Mutational analysis of a minibinder against a DUF5791 family protein

The target is a DUF5791 family protein from Halobacteriales, possibly a single domain of it.

Target sequence: MIHTIVDDPGSMTPTALQQRYETELREIVEEVGAETVTERTDLDQKQTEAILSESSTLADELSLMDAAAVFALRDGAPDAETVEAEARDVLLLGMTSAVLDVDTLEGEVDGQIEARAIQQKIEGRSPMTLGEFVLLQQTIEERML

Starting binder sequence: MSRRRRRDIREARREAKRFRRRLERNLPYYARRLPGLTKEEIREILDKAEELAFNFLLRRFER

Predicted starting complex, target first:
């Protein structure tokens, strides 16, 4: 599952956390093969190549659902929809633990994601990028006690 | 209360319950940050998380 890759996301910088997730994605694609990815997921060849090359814009262009689809290729993983839902659950559980609402969280991320967008993304009604997931997770988890 | 509003509430309750079941399935991961929790304390955490998820989901129906 995406959210189990890192033991203590709150102790990392957002950049370091993002790189850790991107490295894991690359390792999965290297292990299963790029052709398996394009055959078994909705990712196209360009997206798969971006993962393998560690493209500098990957986190902004790869959706959380597409990242979850890659993680779901691991042995013993639940399906992509479950992996993605569990990642969103981590954000909501963390907000509960940190006593954060979406208005406060918008301020904590310096307005990079508006409160209404945060609400919609966490509940699954609007797409979230890998970069947005990383930013939200790190911001929330550094405030959990 | 309208039929649409009652349907939205039921949907939010089902989603909150699914969220709770996912938390229960992943409990070993979440519990490693809080070692020594009793079964009662775990139940309280899950109950509160389900309640908060329900209230969070209800906000999508506000204007």
């Amino acid at each position: 599952m995406i959210h189990t890759i890192v033991d203590d996301p709150g102790s990392m910088t957002p950049t370091a956390l993002q790189q850790r997730y991107e490295t894991e994605l690359r390792e999965i694609v290297e292990e299963v093969g790029a052709e398996t990815v394009t055959e078994r997921t909705d990712l196209d060849q360009k997206q798969t190549e971006a993962i393998l090359s560690e493209s500098s814009t990957l986190a902004d262009e790869l959706s959380l659902m597409d990242a979850a689809a890659v993680f779901a290729l691991r042995d013993g993983a639940p399906d992509a929809e479950t992996v993605e839902a569990e990642a969103r659950d981590v954000l909501l559980l963390g907000m509960t633990s940190a006593v954060l609402d979406v208005d406060t969280l918008e301020g904590e991320v310096d307005g990079q994601i508006e409160a209404r967008a945060i609400q919609q993304k966490i509940e699954g009604r609007s797409p979230m990028t890998l970069g947005e997931f990383v930013l939200l997770q790190q911001t929330i988890e550094e405030r959990m006690l | 209360m309208s039929r649409r509003r009652r349907r939205d509430i039921r949907e939010a309750r089902r989603e909150a319950k699914r969220f709770r079941r996912r938390l229960e399935r992943n409990l070993p991961y979440y519990a490693r940050r809080l070692p020594g929790l009793t079964k009662e304390e775990i139940r309280e955490i899950l109950d509160k998380a389900e309640e908060l998820a329900f209230n969070f989901l209800l906000r999508r129906f506000e204007r």

All structures here are modeled, and every effect on binding is a prediction, not a measurement.

1. Benchmarked against the starting binder, the L52F mutant ranks far higher for predicted binding. In binder helix 3, L52 rests only on target T96, whereas phenylalanine also reaches target L92 and M95. The larger ring probably covers more of this nonpolar surface, outweighing a lost salt bridge between binder E11 and target R125. This mutant becomes the parent sequence.

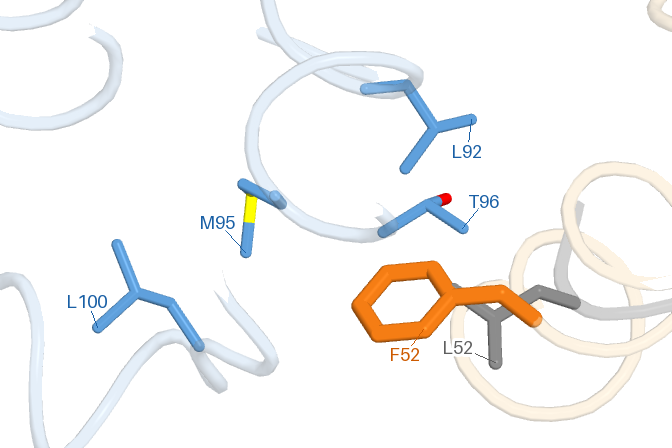
L52F beside target L92, M95, T96 and L100, with the old side chain gray, the new one orange and target residues blue. These views use one predicted model apiece and draw its polar contacts as dashes; the text goes by what most predictions agree on, which may be fewer bonds.

2. When F19M+N26Y+R59L is introduced into the parent sequence, predicted binding is greatly weakened. In binder helix 1, M19 keeps contact with target D89 but gives up L92 and L93. Loop residue Y26 lies against target H3 and E86 without the former hydrogen bond to E86. In helix 3, L59 loses target V102 and the salt bridge to D103. Any of these losses could contribute, and the mutant is dropped.

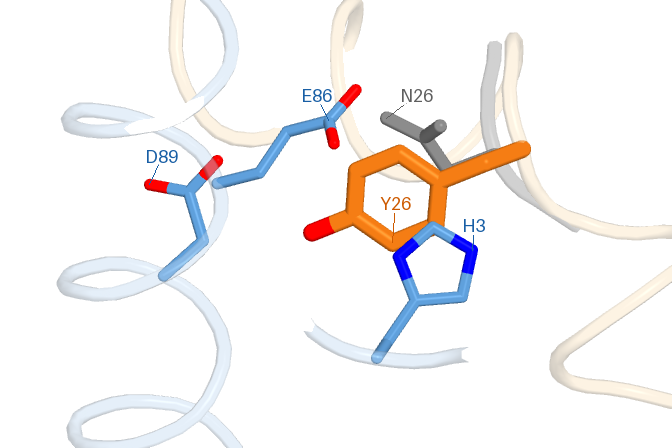
N26Y with target H3, E86 and D89.

3. For L23A+R33S+K48M, the predicted direction of binding is downward. In binder helix 1, alanine barely reaches target L93, which L23 covered. In helix 2, serine loses the arginine's salt bridge to target E141 and its hydrogen bond to the D7 backbone. Position 48 in helix 3 only grazes target T96 either way. The two shortened side chains are the likelier causes, and the parent sequence stays.

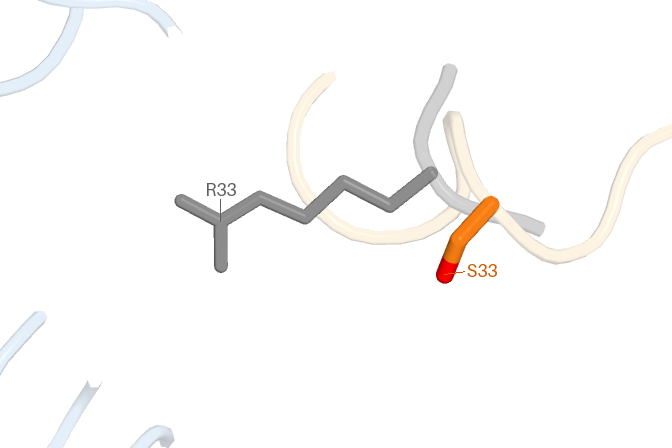
R33S, with the old binder laid onto the new pose and no target residue close enough to be drawn.

4. Carrying Y29V+R33F+L34F, the binder is expected to attach more firmly. In helix 2, V29 keeps the tyrosine's contacts with target H3 and T4, while F33 trades polar bonds for a largely nonpolar patch of target V90, L93, G94 and M144. Loop residue F34 now brushes target L93, and binder R32 gains contacts with target H3 and P9. Burying the patch plausibly repays the lost bonds. All three mutations are carried forward.

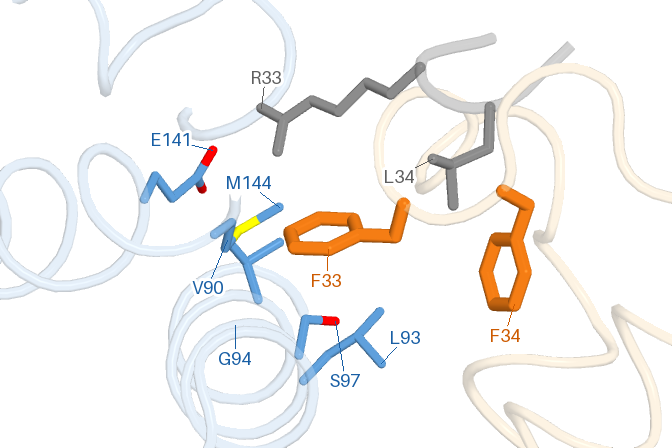
R33F+L34F with target V90, L93, G94, S97, E141 and M144, the old binder laid onto the new pose.

5. In this binder, E15Q+F56M sharply reduces predicted binding. F56 in helix 3 nestles among target L92, M95, V102, Q119, I122 and E123. Methionine keeps only Q119, including a backbone hydrogen bond. E15 in helix 1 had merely skimmed target R125 before Q15 lost touch, so removal of the ring is the more probable cause. Neither mutation is kept.

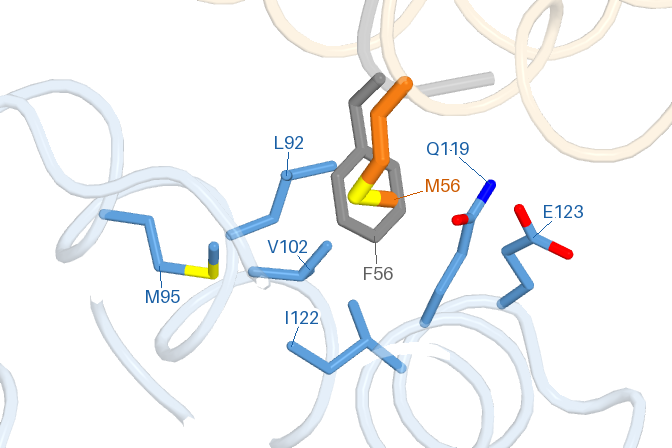
F56M with target L92, M95, V102, Q119, I122 and E123.

6. Once R59Q+R60W is made, the modeled interaction is severely undermined. These helix 3 arginines form salt bridges to target D103 and E123, respectively. Q59 makes no steady contact, and W60 lies against target Q119, Q120 and E123 with no charge to offer. Binder R63 picks up D103, apparently without making up the loss. The parent sequence is retained.

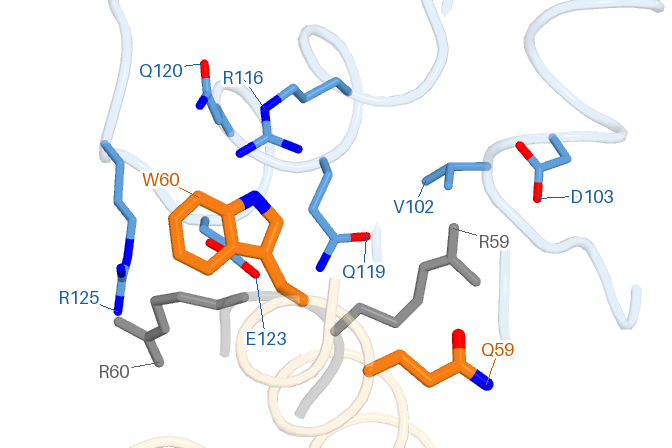
R59Q+R60W with target V102, D103, Q119, Q120, E123 and R125.

7. Compared with the parent sequence, V29I+F52V ranks lower for predicted binding. I29 in helix 2 meets target H3 and T4 just as valine does. V52 in helix 3 keeps target T96 but no longer reaches L92 or M95, consistent with a need for a large side chain here. Binder N26 also loses its hydrogen bond to target E86. The mutant is set aside.

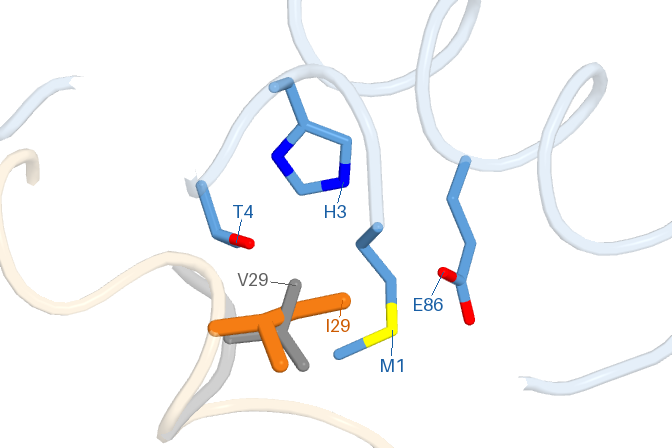
V29I with target M1, H3, T4 and E86.

8. When R32F+K48R is introduced, predicted binding falls steeply. R32 in helix 2 donates a hydrogen bond to the target H3 backbone, leans on P9 and pairs with E141. Phenylalanine can form neither polar bond and only grazes target D7. R48 in helix 3 gains contact with target T96 and a hydrogen bond to its backbone, which points to position 32 as the likely problem. Both mutations are discarded.

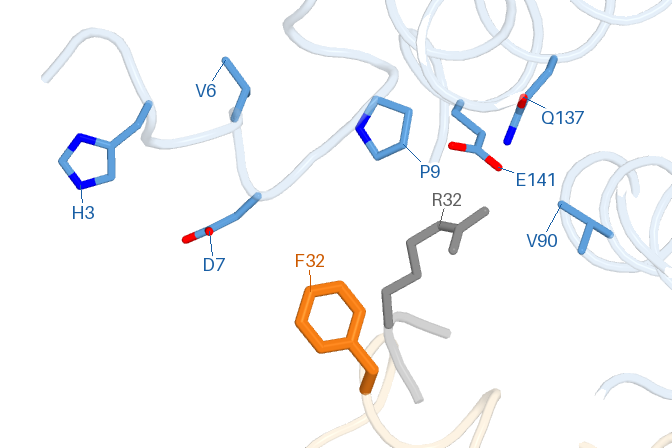
R32F with target H3, D7, P9, Q137 and E141.

9. With A49S, computed binding moves downward. A49 in helix 3 lightly touches target L93 and T96, and serine keeps only the latter. A hydroxyl may suit this nonpolar spot poorly, but so small a local change explains little. Farther away, binder Y30 gains target E86 and D89, while binder N26 and R32 lose hydrogen bonds. Alanine is retained.

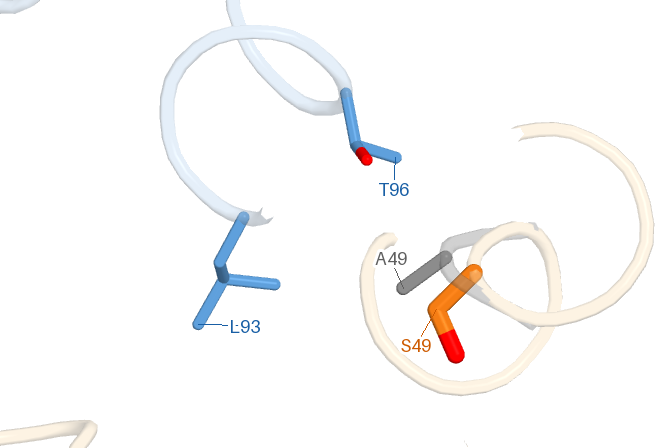
A49S with target L93 and T96.

10. Carrying F33I+F52N, the binder is predicted to attach much less firmly. In helix 2, I33 leaves target V90, L93 and G94 and scarcely reaches M144. In helix 3, the small, polar N52 keeps only target T96. Both nonpolar patches lose their aromatic cover, though the cost of each cannot be separated. The parent sequence is unchanged.

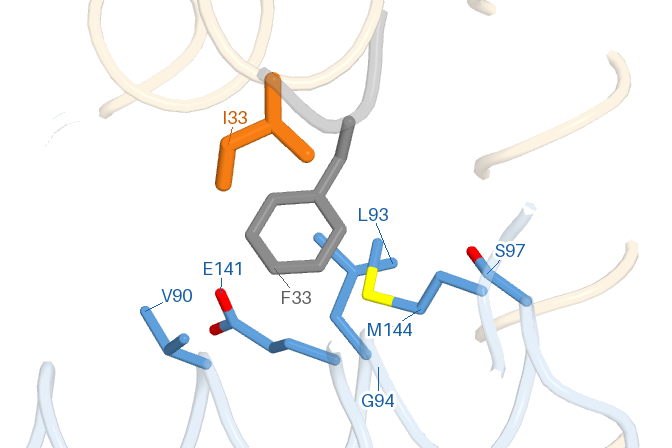
F33I with target V90, L93, G94, S97, E141 and M144.

11. In this binder, F19Y+L23V+F56Y greatly reduces predicted binding. The mutant cannot be placed reliably on the target, so its contacts are unknown. In the parent sequence, F19 and L23 of helix 1 share target L93, and F56 of helix 3 sits between target L92, I122 and their neighbors. Added hydroxyls or the shorter valine might disturb these fits, but that is conjecture. The mutant is not pursued.

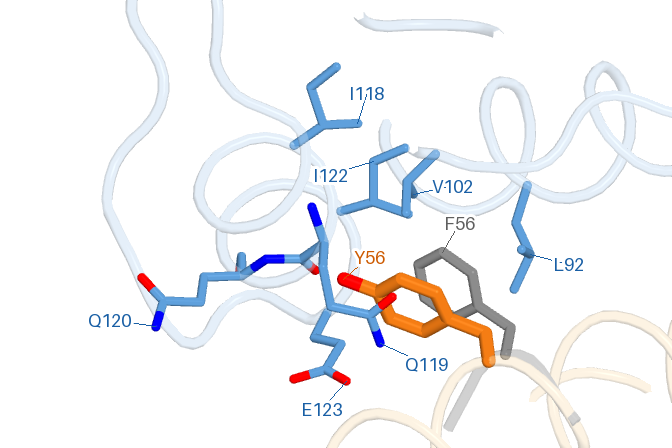
F56Y with target L92, V102, Q119, I122 and E123, the mutant laid onto the earlier design's pose.

12. Once F33R is made, the predicted interaction is weakened. This helix 2 reversion restores a salt bridge to target E141 but uncovers V90, L93, G94 and M144. Binder R32 also loses its contacts with target H3, P9 and E141, perhaps because the neighboring arginines compete. The single change shows that the model prefers phenylalanine here, and F33 stays.

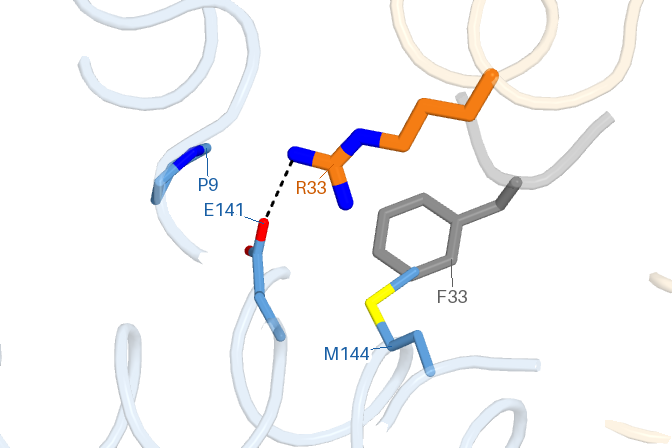
F33R with target P9, E141 and M144, the old binder laid onto the new pose.

13. Benchmarked against the parent sequence, F34I ranks far lower for predicted binding. F34, in the loop after helix 2, only brushes target L93, and isoleucine makes no steady contact. That loss hardly explains the size of the effect. The ring may instead support the loop or the adjacent F33. Phenylalanine is kept.

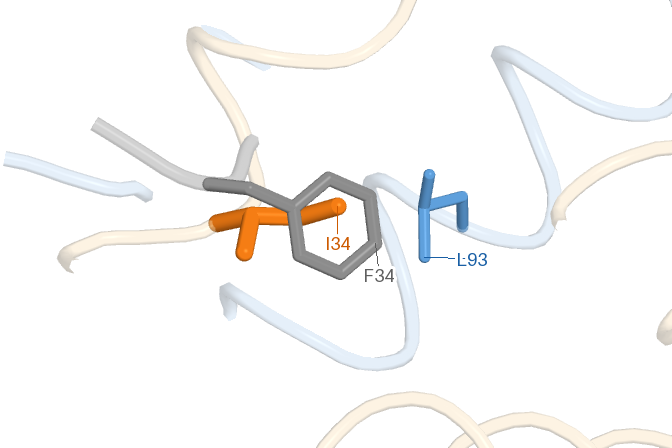
F34I with target L93.

14. When R60V is introduced, predicted binding is greatly weakened. Valine in helix 3 touches target Q119 and E123 but loses R125 and the salt bridge to E123. The links from binder R59 to target D103 and from binder N26 to target E86 also disappear. As the mutant containing R60W also suggests, charge pairing seems to matter more than the nearby like charge of target R125. R60 remains.

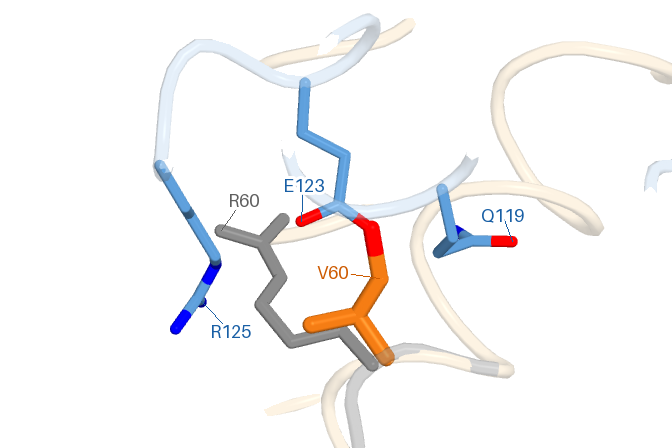
R60V with target Q119, E123 and R125.

15. For I45K+D47S, the predicted direction of binding is upward. Neither original helix 3 residue contacts the target steadily. K45 now reaches target S97 with a hydrogen bond, while S47 stays out of contact. The new bond may help, as may the more positive charge facing an acidic target, but neither mutation is tested alone. Both enter the parent sequence.

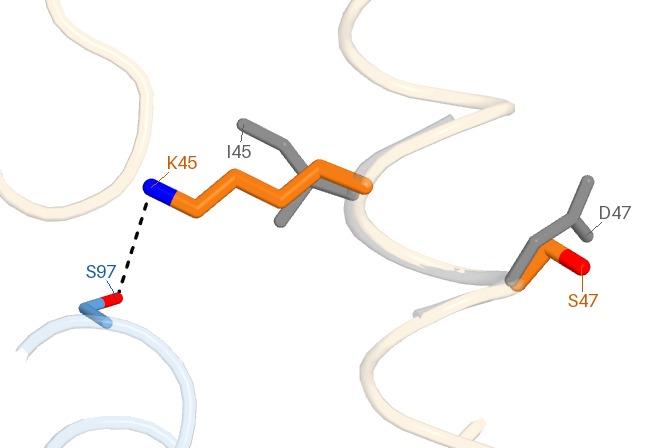
I45K+D47S with target S97.

16. Carrying A53V+R59M, the binder is expected to attach about as firmly as before. In helix 3, V53 makes fuller contact with target L92, although binder F52 loses that residue. M59 gives up target V102 and the D103 salt bridge and barely reaches Q119. Either the changes offset each other or this salt bridge is dispensable. The parent sequence stays.

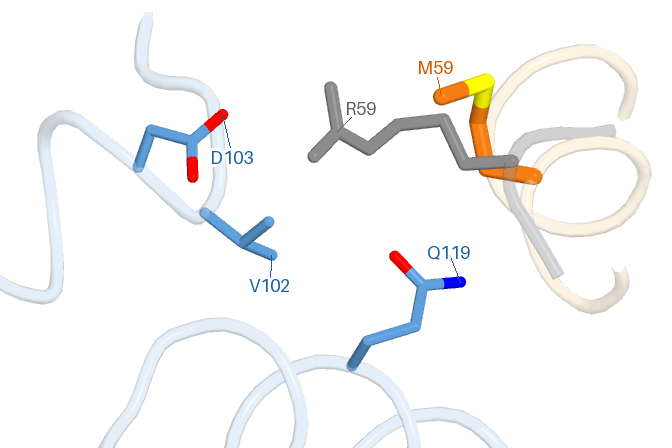
R59M with target V102, D103 and Q119.

17. In this binder, A53I+L57Q reduces predicted binding. In helix 3, I53 presses on target L92, which alanine only grazes, and Q57 largely withdraws from target E123. Binder F52 shifts from target L92 to L100, and binder F56 loses target M95. Bulk at position 53 may crowd these rings, though L57Q could also be responsible. Neither mutation is adopted.

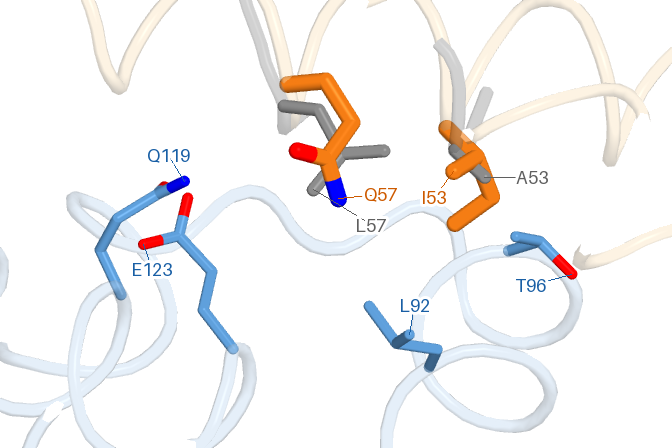
A53I+L57Q with target L92, T96, Q119 and E123.

18. Once K48F+L57F is made, the modeled interaction is strengthened. In helix 3, F48 settles on target T96, where lysine had no steady contact, and F57 adds target L92 to the leucine's contact with E123. Binder A49 also closes on target T96, while binder R60 loses some contact with target E123 but keeps the salt bridge. The two rings probably extend the buried surface, and both are carried forward.

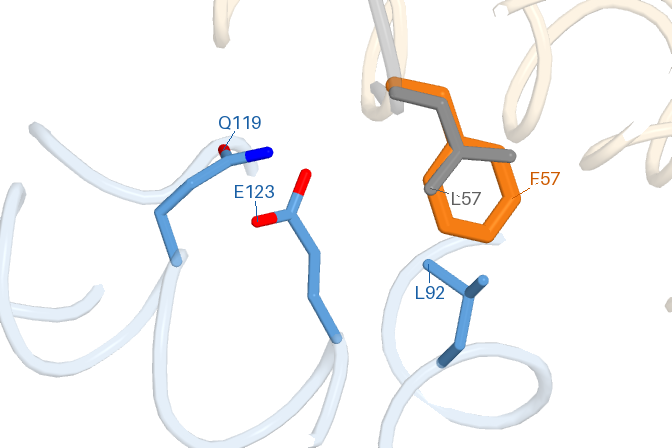
L57F with target L92, Q119 and E123.

The best design overall is this last mutant, which carries Y29V+R33F+L34F+I45K+D47S+K48F+L52F+L57F. It ranks far above the starting binder for predicted binding, and its interface is modeled with confidence.

Final binder sequence: MSRRRRRDIREARREAKRFRRRLERNLPVYARFFPGLTKEEIREKLSFAEEFAFNFFLRRFER

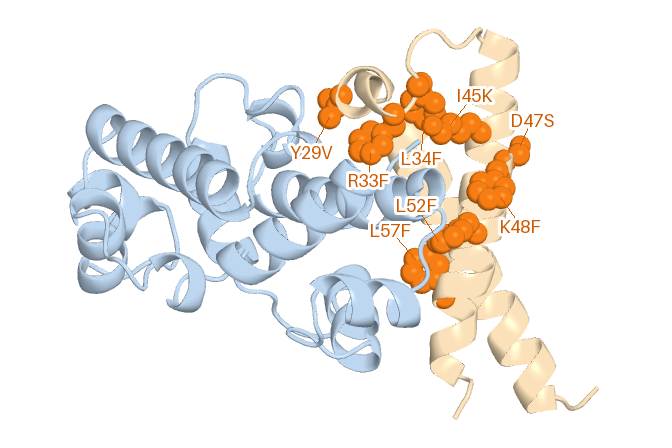
The whole final complex, with the target pale blue, the binder pale orange and side chains that differ from the start as orange spheres.

The predictions favor broad aromatic coverage of the target helix running from V90 to T96. Binder F52 covers target L92, M95 and T96, F33 covers V90, L93, G94 and M144, and F56 spans from L92 and M95 to Q119 and I122. Single mutations support phenylalanine at binder positions 33, 34 and 52, while the evidence for F19, L23, F48, F56 and F57 comes from combined mutations. Between the rings, alanine suits positions 49 and 53.

Around this core, the predictions favor positive or polar binder side chains: R60 for target E123, R32 for E141 and the H3 backbone, and possibly K45 for S97. Binder R22, N26 and R59 also pair with target D89, E86 and D103, respectively, but their individual value is uncertain. Changes to avoid are smaller or polar replacements for the core rings, arginine at 33, serine at 49, and nonpolar residues in place of R32 or R60.